An arginine near the C-terminus of the target sits under both an acidic and an aromatic side chain of the starting binder. The target is an EscV/YscV/HrcV family protein of the bacterial type III secretion export apparatus, possibly a single domain of it, and the binder is a nanobody. Every structure and binding outcome here comes from computation, with no experiment behind it.

Target sequence: MEINFSELTKEVQRILPIHTIAEVLQRLVSEDISIRNMRLILEALVEWGQKEKDTVLLTEYVRSSLKRYVSYKFSSGQNTLPAYLLDQDLEETIRKGIRQTSAGNYLALDPTVTRNFVEKVKQTVGVDIAKRANKPVLVTAMDIRRYVRKMLEVELYELAVLSYQELTQEITVQPLSRISL

Starting nanobody: DVQLVESGGGLVQPGGSLRLSCAYSGSGVTILFIDWYRQAPGKERELVAGILIQSTNYADSTNYADSVKGRFTISRDSAKNTVYLQMNSLKPEDTAVYYCNAGYEYLSEKHYYWGQGTQVTVSS

Predicted starting complex, target first:
Amino acid sequence: MEINFSELTKEVQRILPIHTIAEVLQRLVSEDISIRNMRLILEALVEWGQKEKDTVLLTEYVRSSLKRYVSYKFSSGQNTLPAYLLDQDLEETIRKGIRQTSAGNYLALDPTVTRNFVEKVKQTVGVDIAKRANKPVLVTAMDIRRYVRKMLEVELYELAVLSYQELTQEITVQPLSRISL
Amino acid sequence: DVQLVESGGGLVQPGGSLRLSCAYSGSGVTILFIDWYRQAPGKERELVAGILIQSTNYADSTNYADSVKGRFTISRDSAKNTVYLQMNSLKPEDTAVYYCNAGYEYLSEKHYYWGQGTQVTVSS
């Protein structure tokens, strides 16, 4: 129904600038998240957009609101999801590297640590992920997901990075291995 | 809620063996992995070995600290909801309190739970 989308679109534009809406959509598409379910995306933007204006954080909230879609897509409709995890020390290292500024948050890690992380993921996961019949993902805590994806996207573009908040309760995570430095 | 019960600690002579057990349960949660940590007096708690609980690929499911590789073996019995740490060729430097640690998922979030610990003493 076009009327429902039209009214919802007007409500989102009342809350968020159109360039923010466009950037969220671009970020979703850049990680192969379909924007076909526009009603759910716009509803999530109404809910979260009143509290959060940062495009990067808002995208994480929208992704969590799409968890039924995300879970179905990345599990290929199965009840199980083969996944790599990060060990406790590595998650904390990444989390401690997040810097909060008035312009937004960014990851400030020693480039040697970033390089070691990327190499360790490549060694653990392999670079031919796209050729696997049951394509695994990397699952992380929500607060670090986007930074983990950012570190890996150049050399491991095909490795999807999900947060636990993007998984429905029906999904059983089946850990393949834990990444450690 | 998650529960871990460690057992199997004790006194043993150098070169001896012990088998630690960690019985785990979790109503309404998904336990992802069980790790053994140890803490010697005056030292930081350190990882000894870990095992993935939900993995179907057993061969890739374990990891070990370098100091115990070849001497310790972590395994699981899914029918008994128990993880074992078989400790062979024990050395005095293995003396510590050994803790079972679970990583689990609850309500789409990752959490950790620590057991109470079991003492292992290796002395002649």

Numbering is sequential along each chain and follows no antibody scheme. The arginine is target Arg178, which forms a salt bridge with binder Asp35 and touches binder Phe33. The binder's CDR1 and CDR2 gather around target Pro175, while CDR3 reaches target Tyr164 and Gln88. Each design makes one change to the incumbent, the best design up to that point.

## Design 1: Lys110Pro

The Lys110Pro variant is predicted to gain affinity. In CDR3, the lysine forms a salt bridge with target Glu91, hydrogen-bonds to the backbone of target Leu86 and rests against target Tyr164. Proline gives up the polar links, stays against the tyrosine and adds contact with target Ala141. Its ring restricts the backbone, so it may hold the loop in a useful shape. The change is carried forward.

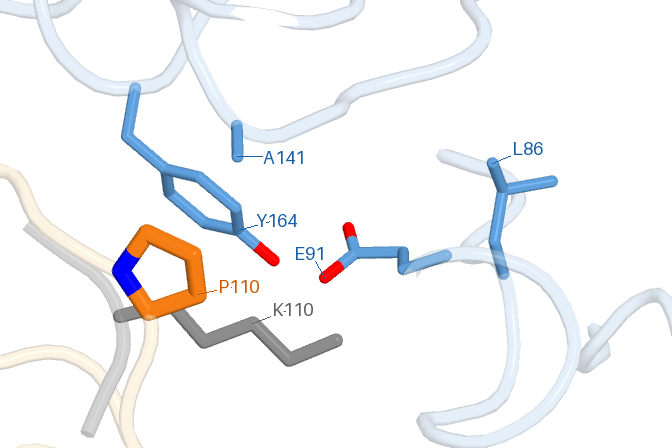
Lys110Pro beside target Leu86, Glu91, Ala141 and Tyr164, with the old side chain gray, the new one orange and target residues blue. Dashes in these pictures mark polar contacts in a single prediction; the text follows the consensus of the predictions, so the two can differ.

## Design 2: Leu32Val

Leu32Val should bind far less tightly than the incumbent, by prediction. The CDR1 leucine lies against target Leu85, Tyr164 and Val173, whereas the valine variant yields no dependable model of the complex. Valine is shorter and branches close to the backbone, so it may fail to reach this surface.

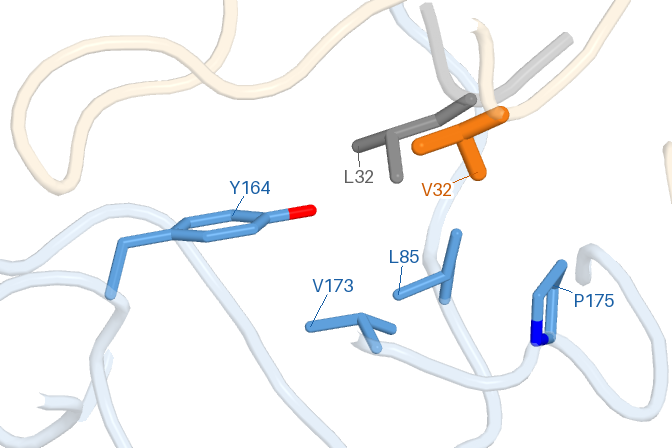
Leu32Val with target Leu85, Tyr164, Val173 and Pro175.

## Design 3: Phe33Gly

There is reason to expect that Phe33Gly makes binding much weaker. This CDR1 ring covers target Leu85 and Arg178, and with glycine the nanobody cannot be placed reliably. Removing the side chain probably leaves a gap over the arginine and may also loosen the loop.

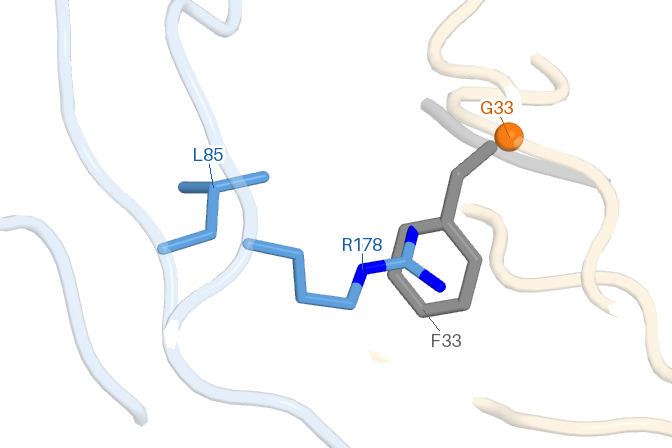
Phe33Gly with target Leu85 and Arg178.

## Design 4: Glu105Val

What Glu105Val does to predicted binding is improve it. Both side chains at this CDR3 position touch target Tyr164, but the glutamate has no salt bridge to offset the cost of partly burying its charge. A nonpolar valine plausibly suits the aromatic ring better. Elsewhere, binder Asn101 and Ser108 gain hydrogen bonds to target Gln88 and Lys67 respectively, while binder Pro110 leaves target Ala141. Val105 joins Pro110 in the incumbent.

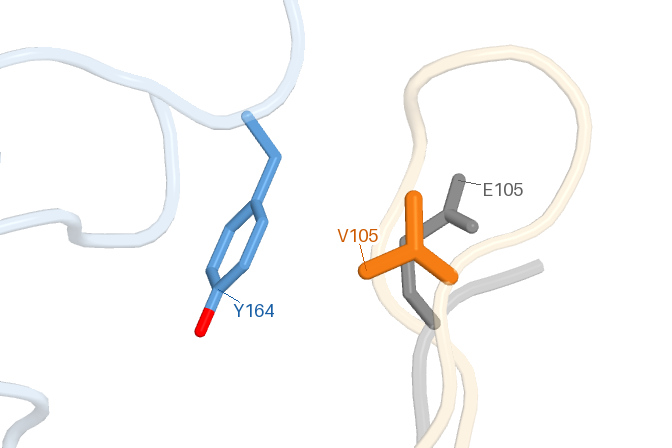
Glu105Val with target Tyr164.

## Design 5: Leu32Gln

The Leu32Gln variant gains a great deal of predicted affinity. Leucine offers only nonpolar contact to target Tyr164, Val173 and Pro175. Glutamine keeps the contact with the proline and hydrogen-bonds to the backbone of the valine. That part of the target is a strand, and an amide with enough reach is a natural partner for exposed strand backbone.

The nanobody also settles into a different position. Binder Phe33 meets target Pro175 and framework Tyr37 hydrogen-bonds to target Asp87, while binder Leu52 leaves target Pro175, Ser177 and Arg178. The benefit may therefore come from the whole rearrangement. The incumbent now carries Gln32, Val105 and Pro110.

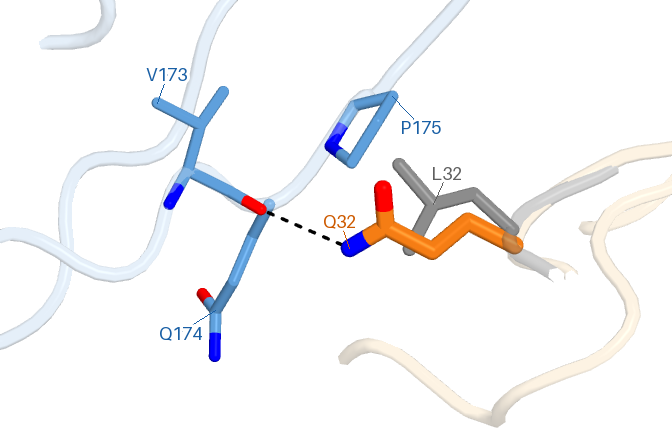
Leu32Gln with target Val173, Gln174 and Pro175, the old binder superimposed on the new pose.

## Design 6: Ser108Gly

Ser108Gly is expected to bind much less tightly than the incumbent. The CDR3 serine hydrogen-bonds to the backbone of target Leu167 and Thr168 and nestles against the leucine. The glycine variant has no trustworthy bound arrangement. Losing the hydroxyl while adding flexibility may leave the loop without an anchor.

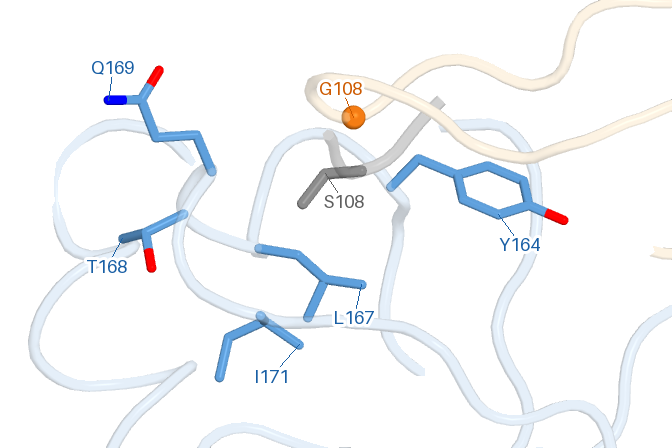
Ser108Gly with target Tyr164, Leu167, Thr168, Gln169 and Ile171.

## Design 7: Phe33Leu

Phe33Leu is predicted to make binding far weaker. Phenylalanine now spans target Pro175 and Arg178, but leucine reaches only the arginine. The nanobody moves, separating binder Gln32 from target Pro175 and binder Tyr37 from target Asp87, and new contacts from binder Leu52 and Gln54 do not compensate. Greasiness alone seems insufficient here: a flat ring can lie against both a proline and an arginine.

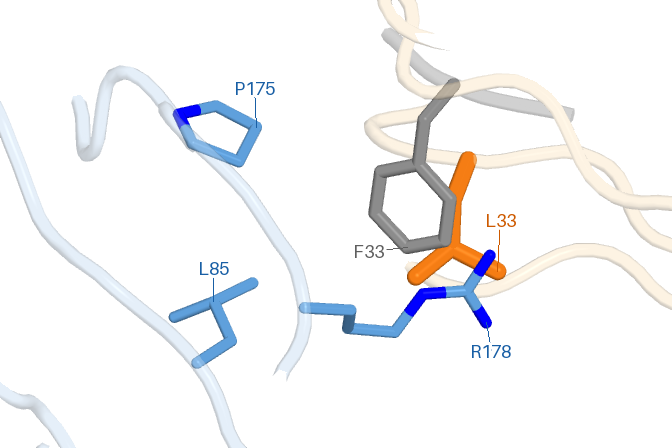
Phe33Leu with target Leu85, Pro175 and Arg178.

## Design 8: Tyr112Phe

The modelled effect of Tyr112Phe is to reduce binding sharply. The CDR3 tyrosine leans on target Gln88, and phenylalanine keeps that contact while adding target Arg178. Farther off, binder Tyr58 loses its contact with target Pro82 and its hydrogen bond to target Asn134. The missing hydroxyl has no modelled hydrogen bond to the target, so the local contacts do not explain so large a loss.

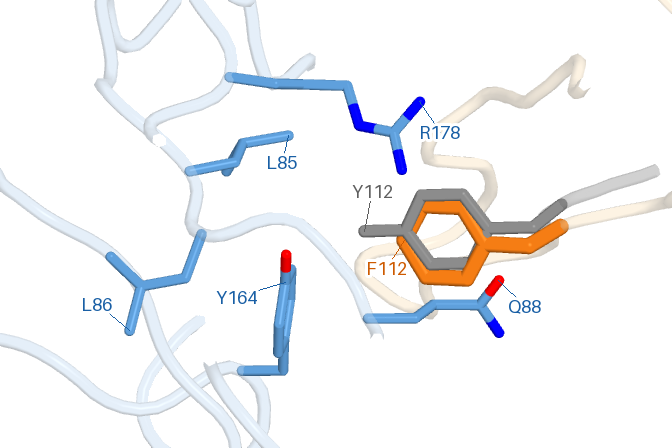
Tyr112Phe with target Leu85, Leu86, Gln88, Tyr164 and Arg178.

## Design 9: Ala59Ile

The Ala59Ile variant loses affinity in the prediction. This CDR2 alanine only grazes target Leu176, and isoleucine finds no consistent partner. Its neighbour, binder Tyr58, stops resting against target Asn134, which suggests that the added bulk disturbs the loop and gains nothing in return.

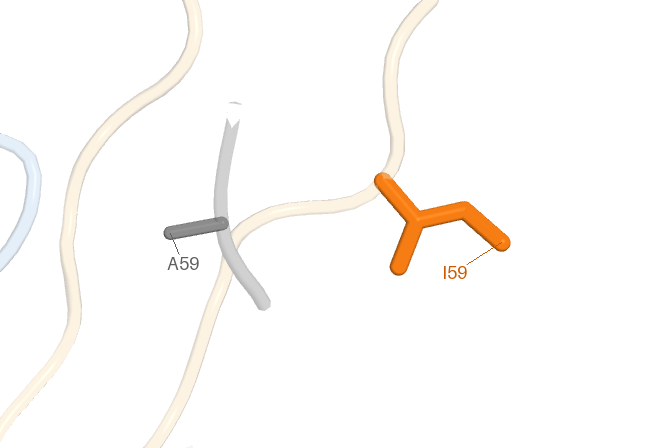
Ala59Ile, with the old binder superimposed on the new pose and no target residue near enough to draw.

## Design 10: Phe33Asn

Phe33Asn should bind far less tightly than the incumbent, according to the model. Asparagine retains target Arg178 but lets go of target Pro175, and the nanobody repositions. Binder Gln32 trades its hydrogen bond to the target Val173 backbone for one to target Tyr164, and binder Tyr37 loses its bond to target Asp87. Glycine, leucine and asparagine all fall well short, pointing to a need for the broad aromatic face.

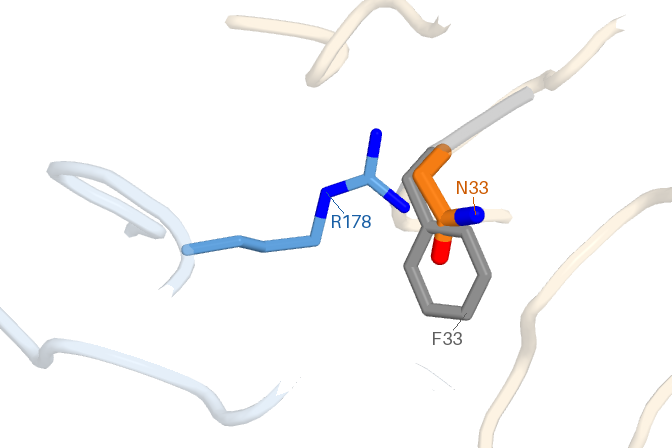
Phe33Asn with target Arg178, the old binder superimposed on the new pose.

## Design 11: Ser108Pro

There is reason to expect that Ser108Pro makes binding neither stronger nor weaker. The serine's hydrogen bonds to target Leu167 and Thr168 give way to a bond from the proline's backbone to target Gln165. Next door, binder Leu107 gains contact with target Tyr164, Leu167 and Ile171. A stiffer loop and this new nonpolar contact may offset the lost hydroxyl, which glycine does not manage. The incumbent keeps its serine.

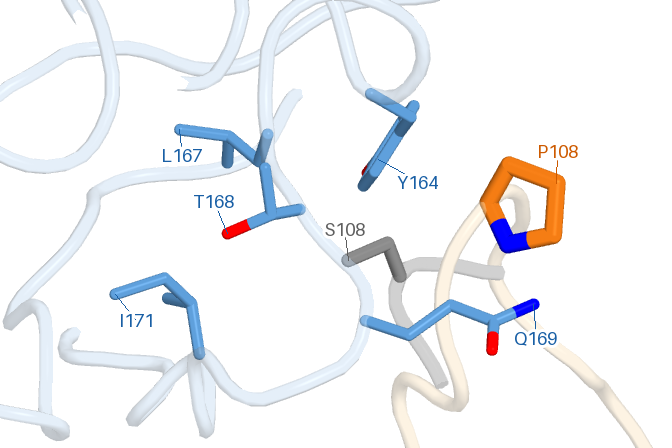
Ser108Pro with target Tyr164, Leu167, Thr168, Gln169 and Ile171.

## Design 12: Pro110Trp

What Pro110Trp does to predicted binding is reduce it greatly. Proline fits against target Tyr164, while the tryptophan variant gives no credible complex. The large indole may crowd the interface, and the loop also loses proline's backbone restraint.

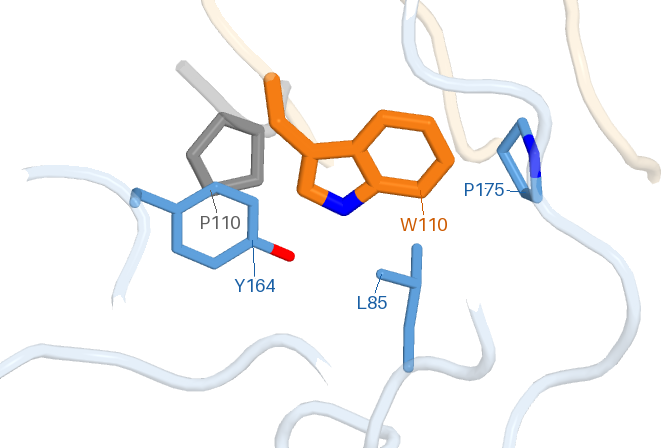
Pro110Trp with target Leu85, Tyr164 and Pro175, the variant superimposed on the earlier design's pose.

## Design 13: Pro110Thr

The Pro110Thr variant suffers a large loss of computed affinity. Again a proline touching target Tyr164 gives way to a variant that cannot be positioned with confidence. Threonine is close to proline in size, so crowding is an unlikely explanation, and loop shape becomes the stronger candidate.

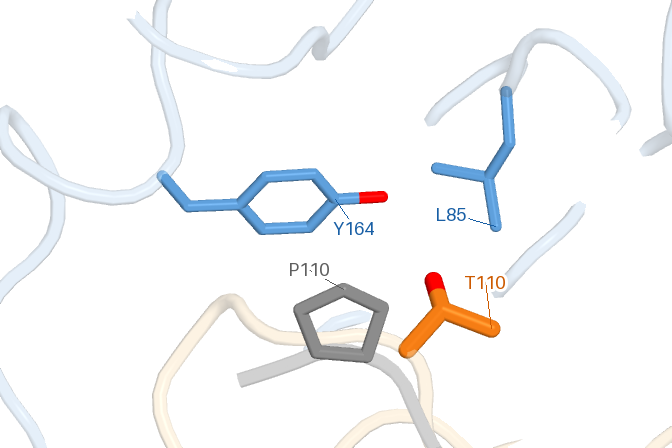
Pro110Thr with target Leu85 and Tyr164, the variant superimposed on the earlier design's pose.

## Design 14: Tyr58Lys

Tyr58Lys is expected to bind far less tightly than the incumbent. The CDR2 tyrosine lies against target Pro82, Asn134 and Leu176 and hydrogen-bonds to the asparagine. Lysine holds none of these consistently, and binder Ser108 also loses its bond to the target Leu167 backbone. A flexible, charged chain seems a poor substitute for a ring on this uncharged patch.

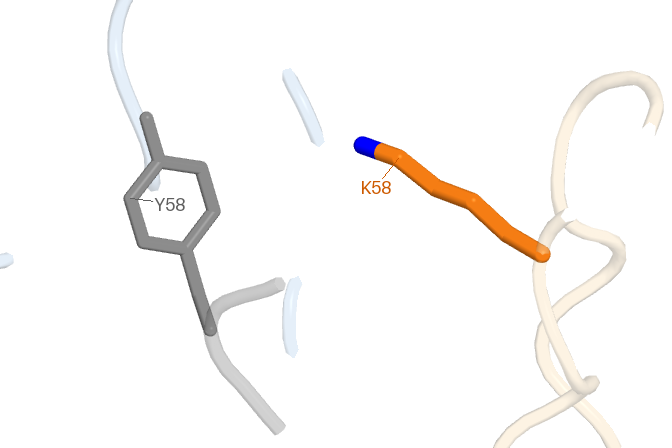
Tyr58Lys, with the old binder superimposed on the new pose and no target residue within drawing range.

## Design 15: Pro110Leu

The prediction is that Pro110Leu makes binding much weaker. Leucine still touches target Tyr164, but the nanobody sits differently: binder Gln32 loses its bond to the target Val173 backbone, and both it and binder Phe33 come off target Pro175. Touching the tyrosine is apparently not enough. With lysine, tryptophan, threonine and leucine all behind proline, its control of the backbone is the likeliest advantage.

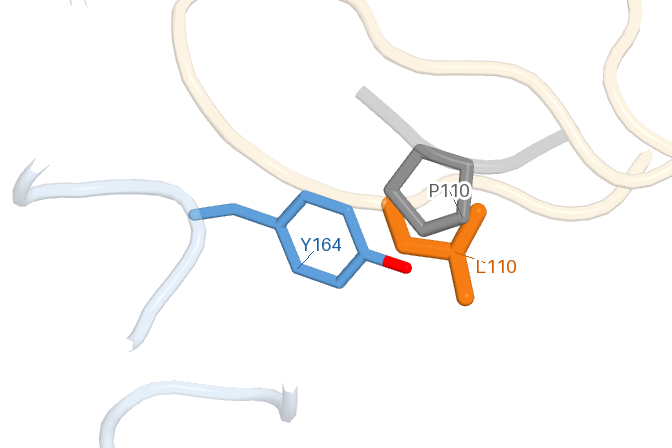
Pro110Leu with target Tyr164.

## Design 16: Ser108Val

The computed effect of Ser108Val is a steep reduction in binding. Valine spreads over target Leu167, Thr168, Gln169 and Ile171 but cannot make the serine's side-chain hydrogen bonds, and binder Tyr58 parts from target Asn134. Wider contact does not help. The position seems to need either a hydroxyl for the target backbone or the alternative loop arrangement that proline allows.

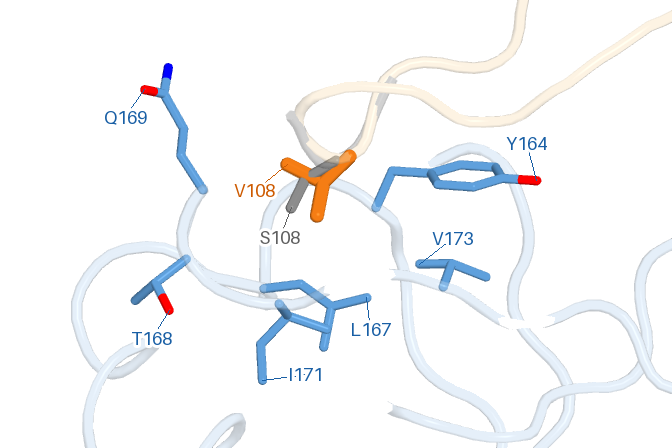
Ser108Val with target Tyr164, Leu167, Thr168, Gln169, Ile171 and Val173.

## Design 17: Tyr112Trp

The Tyr112Trp variant is predicted to lose much affinity. Like phenylalanine, tryptophan keeps target Gln88 and adds target Arg178, while binder Tyr58 again loses target Pro82 and its bond to target Asn134. Binder Phe33 also slips off target Pro175. Both replacement rings may disturb the interface by leaning toward the arginine, though the contacts do not establish why tyrosine is preferred.

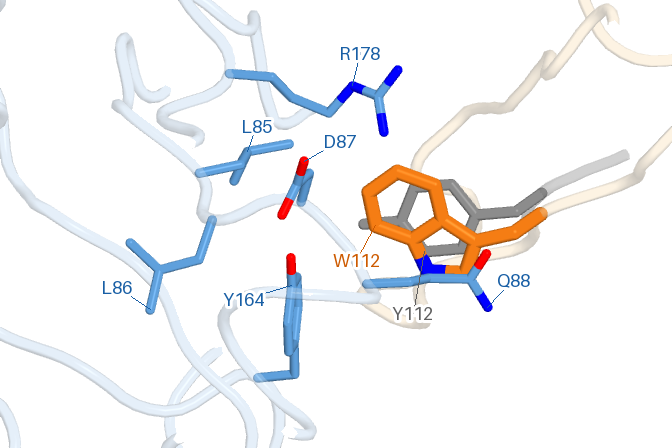
Tyr112Trp with target Leu85, Leu86, Asp87, Gln88, Tyr164 and Arg178.

## Design 18: Tyr58Trp

Tyr58Trp should bind about as well as the incumbent, by prediction. Tryptophan preserves the contacts with target Pro82, Asn134 and Leu176 and extends to target Pro136, but lacks the hydrogen bond to the asparagine. Set beside the lysine result, this suggests that aromatic coverage matters most and that extra surface can replace the bond. The incumbent keeps its tyrosine.

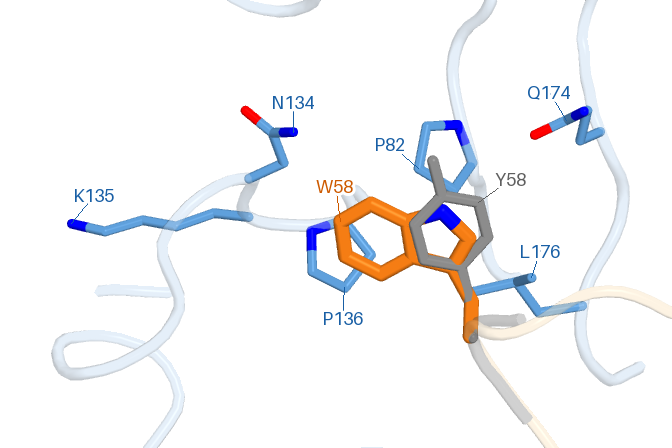
Tyr58Trp with target Pro82, Asn134, Lys135, Pro136, Gln174 and Leu176.

## The resulting nanobody

The best overall is design 5, which combines Lys110Pro, Glu105Val and Leu32Gln. It is predicted to bind far better than the starting nanobody, and its interface is modelled with confidence.

Final sequence: DVQLVESGGGLVQPGGSLRLSCAYSGSGVTIQFIDWYRQAPGKERELVAGILIQSTNYADSTNYADSVKGRFTISRDSAKNTVYLQMNSLKPEDTAVYYCNAGYVYLSEPHYYWGQGTQVTVSS

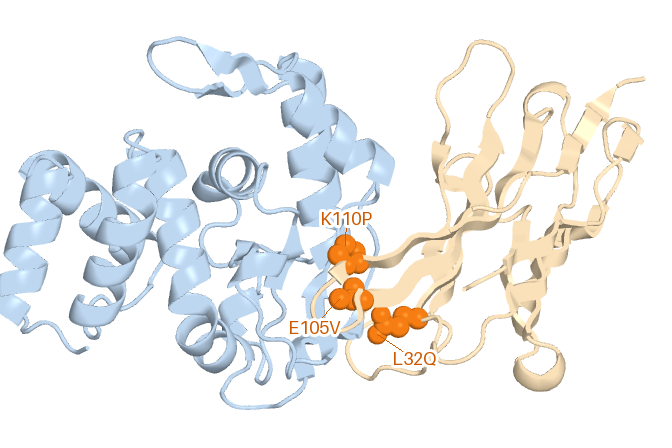
The whole final complex, with the target pale blue, the binder pale orange and side chains that differ from the start as orange spheres.

## What this target wants

Along the target's Val173 to Arg178 stretch, the predictions favor a glutamine at binder position 32 that can reach the strand backbone, and a phenylalanine at 33 covering target Pro175 and Arg178. Beside target Tyr164, they favor nonpolar valine over glutamate at binder position 105, and proline at 110. Binder position 108 does best with serine facing the target Leu167 and Thr168 backbone, or about equally with proline. Binder position 58 needs a large aromatic, tyrosine or tryptophan, against target Pro82, Asn134 and Leu176, and 112 prefers tyrosine beside target Gln88.

The final model also has salt bridges from binder Asp35 to target Arg178 and from binder Arg45 to target Asp89. Binder Tyr37 and Trp114 hydrogen-bond to target Asp87 and Gln88 respectively. These positions are never varied, so their importance is untested.

On the binder, the predictions argue against valine at 32, smaller non-aromatic residues at 33, lysine at 58, isoleucine at 59, glycine or valine at 108, and replacing Pro110 or Tyr112. They also warn against judging a change by its own contacts alone, since several variants touch more of the target locally yet lose their hold elsewhere.